Researcher: How does a binder cover exposed hydrophobic side chains while satisfying the charges and backbone groups among them? That is the problem at this site on a von Hippel-Lindau disease tumour suppressor beta domain-containing protein from Pseudomonadaceae.

The target sequence is: MKRAWCLALLMLASHPLLAATLHEAETKNLAYSISGEQTTVITFINHSRATRKLYWLNYEGQRVLYKELRAGQRQRFDTYLTHPWLVTDADDNALTIYYPDSEARVVELR

The starting minibinder, of 75 residues, is: GPPAEEEEKPDEGMTPEEKEDRRKFRKLLQIFTRALAKQELSDENIRISISLIHQYRNGKISFKEFESKFKKALQ

The predicted pose of the binder on its target:
């Protein structure tokens, strides 16, 4: 007689619980928004085959998720010159911090 | 959407000198953010530059003092 065990009690996939990698500027408390003087535009285009996550780094240097950008997608943001944006991989590991420019800027992610 | 920001200070009531100071300030911020993007600034000079921005905006230093010290920090 076989009892139906819910074997769907989930194999804990043995992924190590690793903290996401911070950007060096994040660990140094150098990556945060300063009250902006000049508005501008930054556009991200994901030319890679992987998802990229787009974070605004707020006035306390905290990551605020604005977009999970799939392969081939683009996203425009109205922002301020002194506001850094952080791009991560799908697992929140920091890749690059981008500052807007006084002119509309297009960032192509490879 | 874009991040919310506090309202920018309006130009109304500014003297021509104050408007020119604001134009120069905005240009200096552009130079600063480009230097950050190129990793041309030491950590110390980044902190000094940000402190000077806050001091100027809070009225603690004049534009002339800000401009002099900020340009030095950008070198």

Modeller: All structures and binding effects here are computed, not measured. Each step is compared with the baseline, the best design so far.

Researcher: Is the variant with F32M in helix 1 and I50P in helix 2 a stronger or weaker binder?

Modeller: Far weaker, by prediction. The binder's Ile50 rests against target Tyr32 and Ile34, while its Phe32 only grazes Ile34. The variant cannot be placed reliably. Proline probably disrupts the helix, though the mutations are not separated.

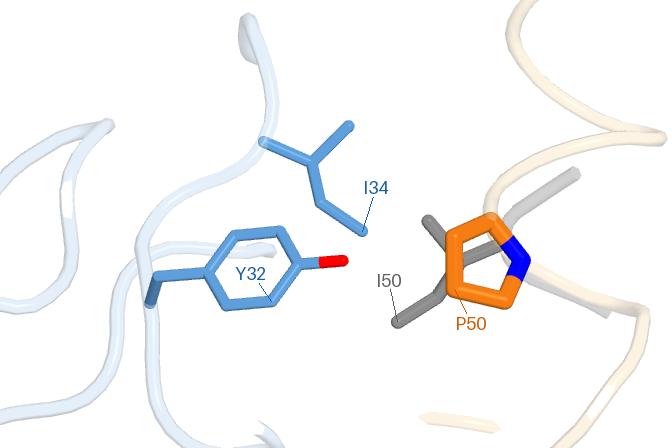
I50P near target Tyr32 and Ile34, with the variant laid onto the earlier pose, the old side chain gray, the new orange and target residues blue. Each close-up shows one of several predicted models, with close polar atoms joined by dashes; a bond that most other predictions lack is treated as absent in the text.

Researcher: Say R22G goes into helix 1. Gain, loss or no real change?

Modeller: A large predicted loss. Binder Arg22 forms a salt bridge with target Glu37, which glycine cannot replace, and binder Arg26 shifts its packing from Glu37 to Gln38. Glycine may also loosen the helix.

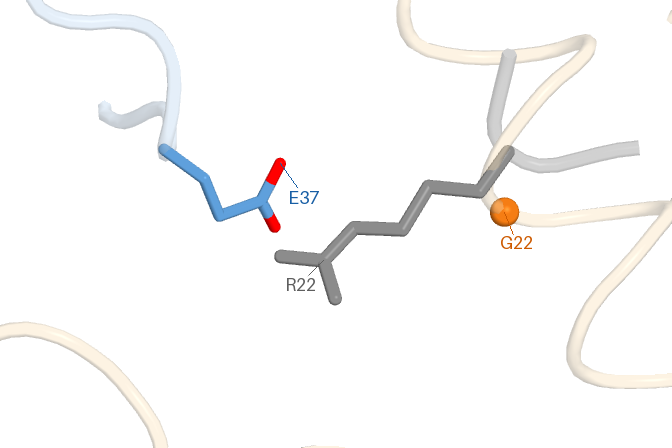
R22G beside target Glu37.

Researcher: Do E6K in the N-terminal loop and R57Y in helix 2 bring stronger binding?

Modeller: No, predicted binding roughly matches the baseline. Binder position 6 lets go of target Ser35. Tyrosine at 57 leans on Ser35, replacing arginine's hydrogen bond to its backbone and salt bridge to Glu37. New hydrogen bonds from the binder's loop to target Tyr59 and Ser35 may compensate.

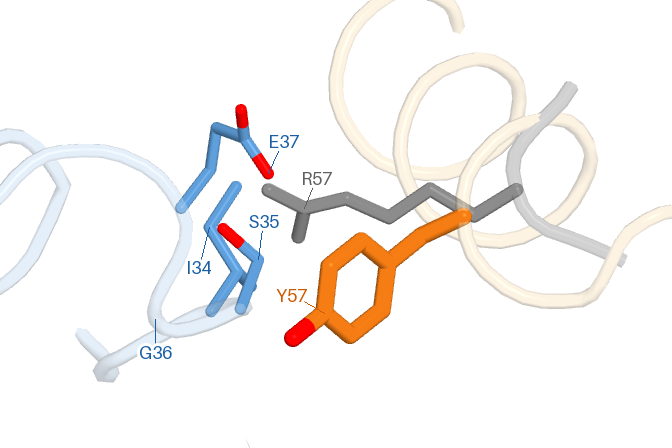
R57Y beside target Ser35 and Glu37.

Researcher: Are R47K and R57K, both in helix 2, an improvement?

Modeller: No, a predicted setback. Binder Lys47 still meets target Leu30 but lacks arginine's hydrogen bond to the Lys28 backbone. Binder Lys57 bonds to target Ser35 and Gly36 without bridging to Glu37. Preserving charge alone seems insufficient.

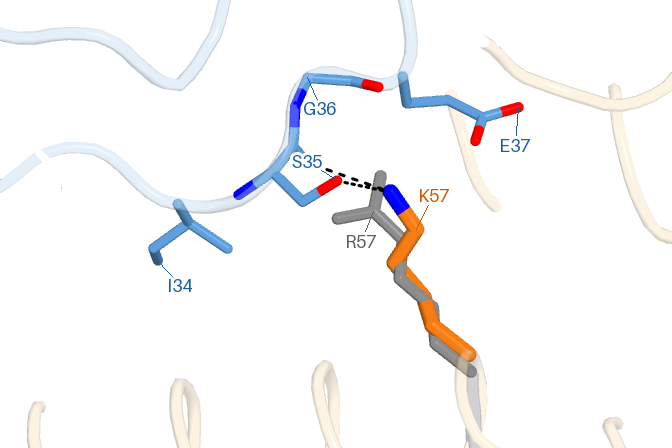
R57K beside target Ser35, Gly36 and Glu37.

Researcher: Is I50Y favourable or unfavourable?

Modeller: Favourable in the prediction, and it becomes the baseline. Tyrosine keeps isoleucine's packing against target Tyr32 and Ile34 and adds a hydrogen bond to the Leu30 backbone. A ring with a polar tip plausibly suits a loop exposing both greasy side chains and backbone.

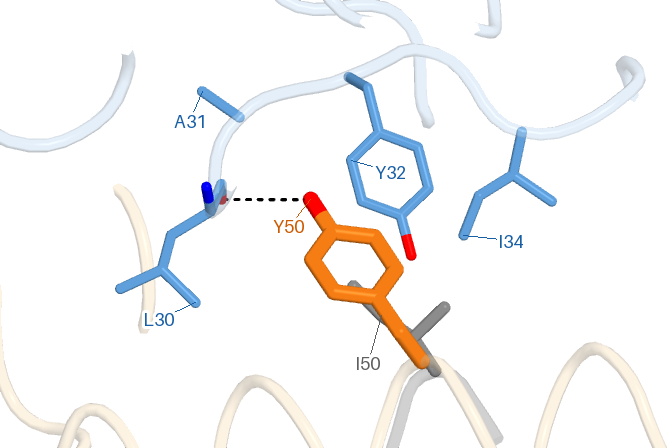
I50Y among target Leu30, Tyr32 and Ile34.

Researcher: E7L in the loop, with R57M: good idea or bad?

Modeller: Neither, as modelled binding holds steady. Binder position 7 loses only a glancing contact with target Tyr80. Methionine lies against target Ser35, whereas arginine bonds to the Ser35 and Gly36 backbone, so those bonds look dispensable. Binder Tyr50 switches its backbone partner from target Leu30 to Tyr32.

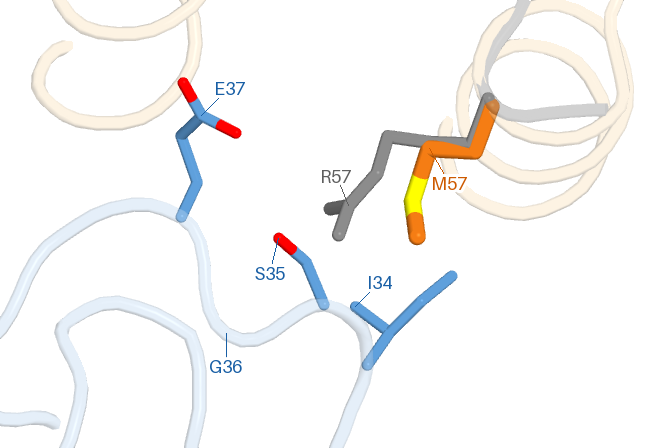
R57M beside target Ser35 and Gly36.

Researcher: Stronger or weaker with Y50W and I53V in helix 2?

Modeller: Much weaker, as computed. Tryptophan reaches target Ile34, Thr82 and Tyr99 but gives up Tyr32 and the Leu30 hydrogen bond. Valine keeps isoleucine's contact with Ile34. Binder Thr33 leaves target Leu81 and Thr82 for Tyr99, suggesting that the altered bulk shifts the fit.

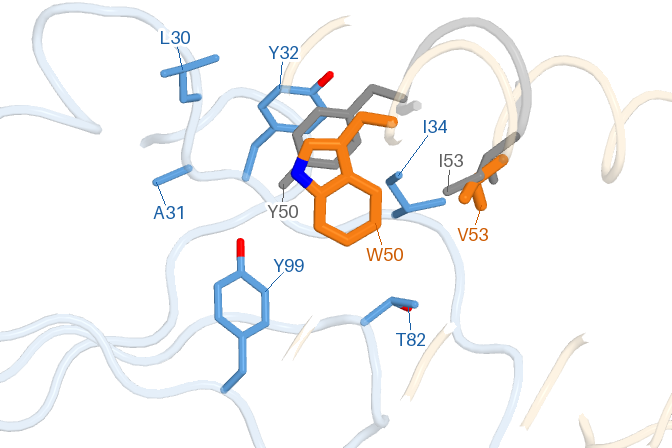
Y50W and I53V among target Tyr32, Ile34, Thr82 and Tyr99.

Researcher: Suppose helix 1 takes F25V and A37V. Gain or loss?

Modeller: A large predicted loss. Binder Val37 meets target Tyr99 more fully than alanine, but Val25 loses phenylalanine's contact with target Glu37. Binder Arg26 and Leu29 also leave that glutamate, so uncovering it may be the main cost.

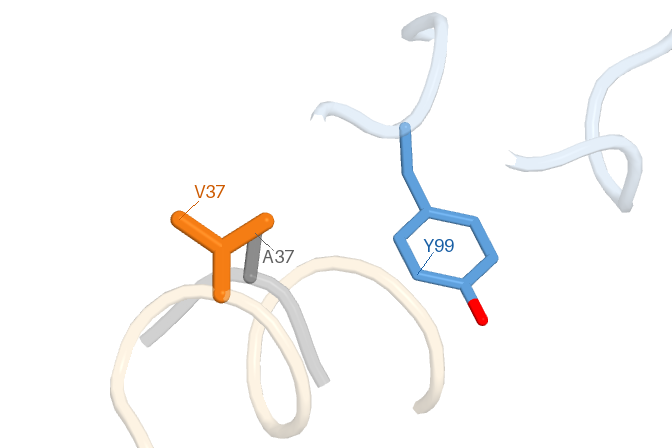
A37V beside target Tyr99.

Researcher: Do Q30F and L36F in helix 1 strengthen binding?

Modeller: No, predicted binding weakens sharply. Binder position 30 keeps target Leu81 and trades Ser102 for Asp101, while position 36 adds target Leu30 and Ala31 to Tyr99. However, binder Arg22 loses its salt bridge, and Thr33 leaves target Leu81 and Thr82. The rings may displace the helix.

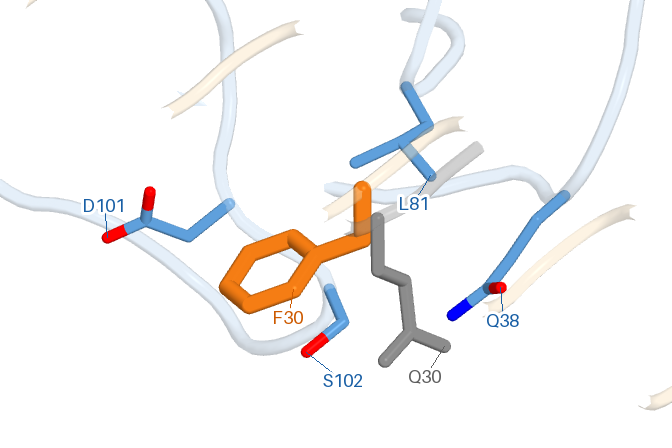
Q30F among target Leu81, Asp101 and Ser102.

Researcher: Is L29V in helix 1, with R57A, an improvement?

Modeller: No, it is predicted to be far worse. Binder Leu29 covers target Glu37 and Thr82, whereas valine meets Leu81. Alanine only brushes target Ser35, without arginine's hydrogen bonds. Given the earlier tolerance at 57, the shorter, branched valine is the likelier cause.

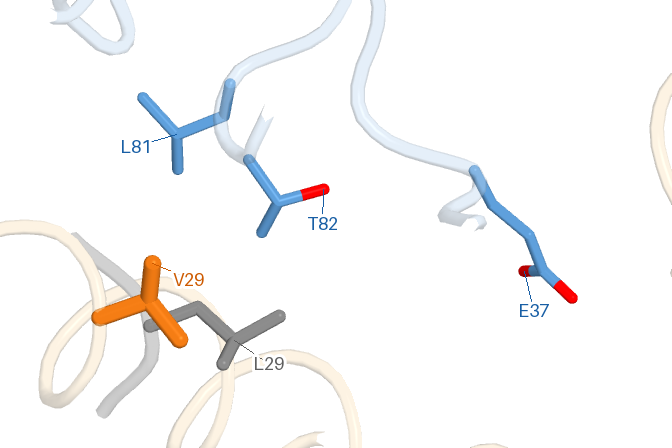
L29V among target Glu37, Leu81 and Thr82.

Researcher: Is R57T alone favourable or unfavourable?

Modeller: It looks neutral in the prediction. The hydrogen bonds to target Ser35 and Gly36 vanish, and threonine finds no lasting partner. This is direct evidence that binder Arg57 contributes little here.

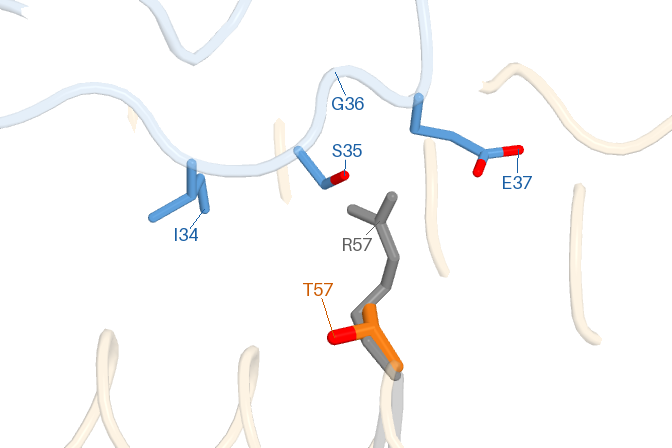
R57T beside target Ser35 and Gly36.

Researcher: Y50I with R57K: good idea or bad?

Modeller: Bad, since expected binding drops. Isoleucine retains target Tyr32 and Ile34 but cannot bond to the Leu30 backbone. Lysine keeps the bond to target Ser35 and drops Gly36. Undoing the earlier tyrosine gain probably explains the decline.

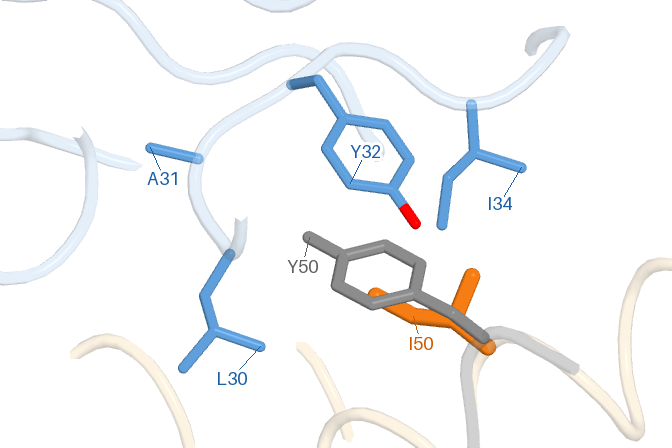
Y50I among target Leu30, Tyr32 and Ile34.

Researcher: And Y50I with P2E in the loop, stronger or weaker?

Modeller: Far weaker, by prediction. Position 50 again loses its hydrogen bond. Binder Pro2 nestles against target Trp56, Thr79 and Trp85, while glutamate merely skims Tyr66. The steeper fall suggests that a charge suits this aromatic patch poorly.

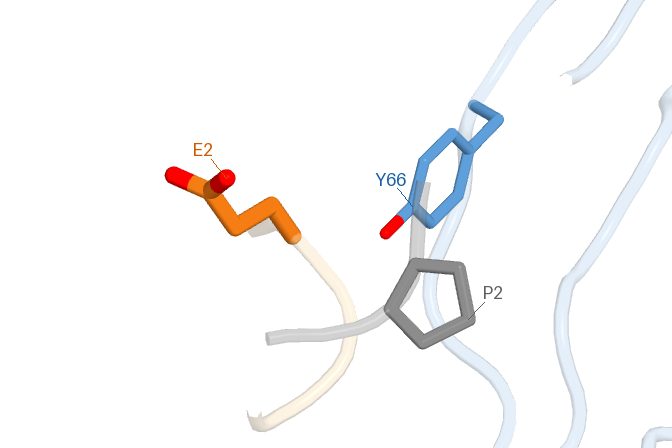
P2E near target Tyr66, with the old binder laid onto the new pose.

Researcher: Say R47K and Y50F go in together. Gain or loss?

Modeller: A large computed loss. Both new side chains touch target Leu30, and phenylalanine keeps Tyr32 and Ile34, but the hydrogen bonds to the target backbone at Lys28 and Leu30 disappear. Packing apparently cannot replace both polar contacts.

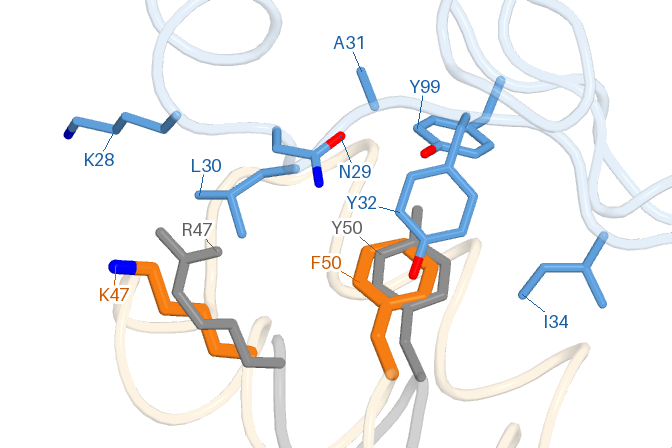
Y50F and R47K among target Lys28, Leu30, Tyr32 and Ile34.

Researcher: Does R47W bring stronger binding?

Modeller: No, modelled binding weakens. Tryptophan stays against target Leu30 but loses the bond to the Lys28 backbone. New contacts, including a hydrogen bond from binder His54 to target Tyr32, do not make up the difference. Arginine's flexible, polar reach seems to fit better.

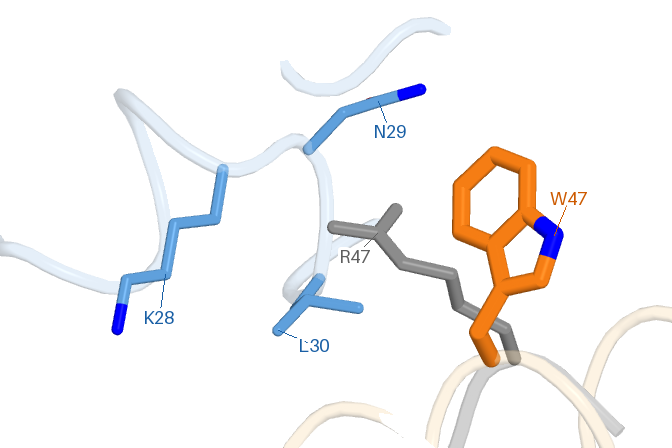
R47W beside target Lys28 and Leu30.

Researcher: Are T33V and A37S in helix 1 an improvement?

Modeller: Yes, a predicted improvement, and both join the baseline. Binder Val33 keeps threonine's contacts with target Leu81 and Thr82 and adds Tyr99. Serine grazes Tyr99, as alanine does, and also target Arg105. Replacing threonine's hydroxyl with a methyl plausibly suits this nonpolar patch, though neither mutation is isolated.

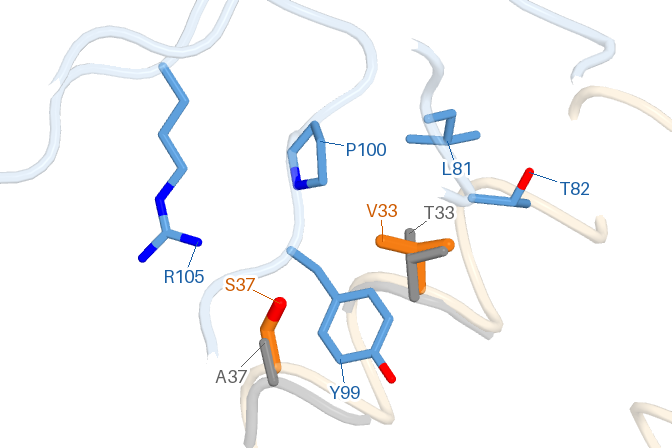
T33V and A37S among target Leu81, Thr82, Tyr99 and Arg105.

Researcher: Is P3M in the loop, with F32W, favourable or unfavourable?

Modeller: Favourable, as predicted, and both are kept. Binder Trp32 reaches target Ile34, where phenylalanine has no stable contact. Methionine exchanges proline's packing against target Trp56 for light contact with Asp78, Thr79 and Tyr80. Binder Arg47 loses its backbone bond, and Tyr50 moves its own to target Tyr32. The larger ring may fill a gap, but either mutation could be responsible.

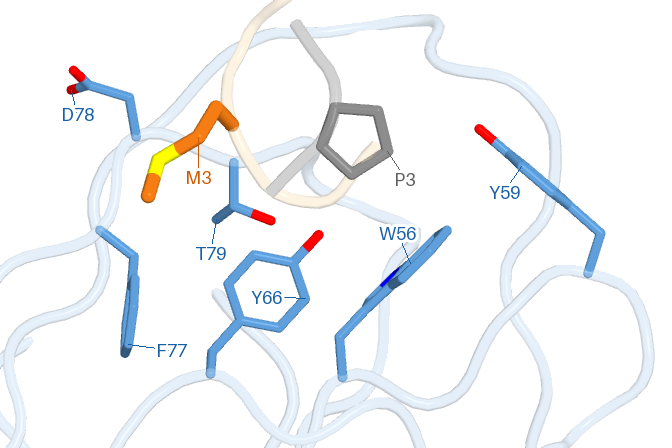
P3M near target Trp56, Asp78 and Thr79.

Researcher: Which design is best overall?

Modeller: The one carrying P3M, F32W, T33V, A37S and I50Y. It is predicted to bind far better than the start, with a confidently modelled interface.

Its sequence is: GPMAEEEEKPDEGMTPEEKEDRRKFRKLLQIWVRALSKQELSDENIRISYSLIHQYRNGKISFKEFESKFKKALQ

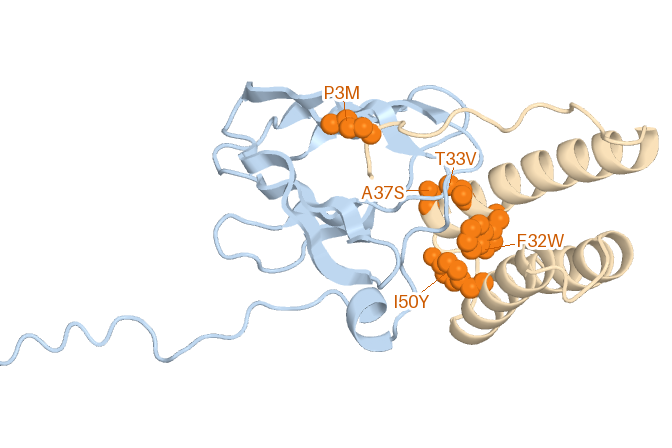
The final complex, with the target pale blue, the binder pale orange and side chains that differ from the start as orange spheres.

Researcher: What does this target want from a binder?

Modeller: The predictions favour close packing with well-placed polar tips. On helix 2, that means tyrosine at 50, covering target Tyr32 and Ile34 while bonding to nearby backbone, and arginine at 47 against target Leu30.

On helix 1, they favour keeping Arg22, Phe25, Arg26 and Leu29, which start out around target Glu37, although Arg22's salt bridge is absent from the final model. Valine at 33 suits target Leu81, Thr82 and Tyr99, and tryptophan at 32 suits target Ile34, though each is supported only as part of a pair. Binder Pro2 appears worth keeping against the target's aromatic patch, while position 57 tolerates variety.

They argue against proline or glycine at the helical positions tried, shorter side chains around target Glu37, added rings at binder positions 30 and 36 together, and giving up the tyrosine at 50.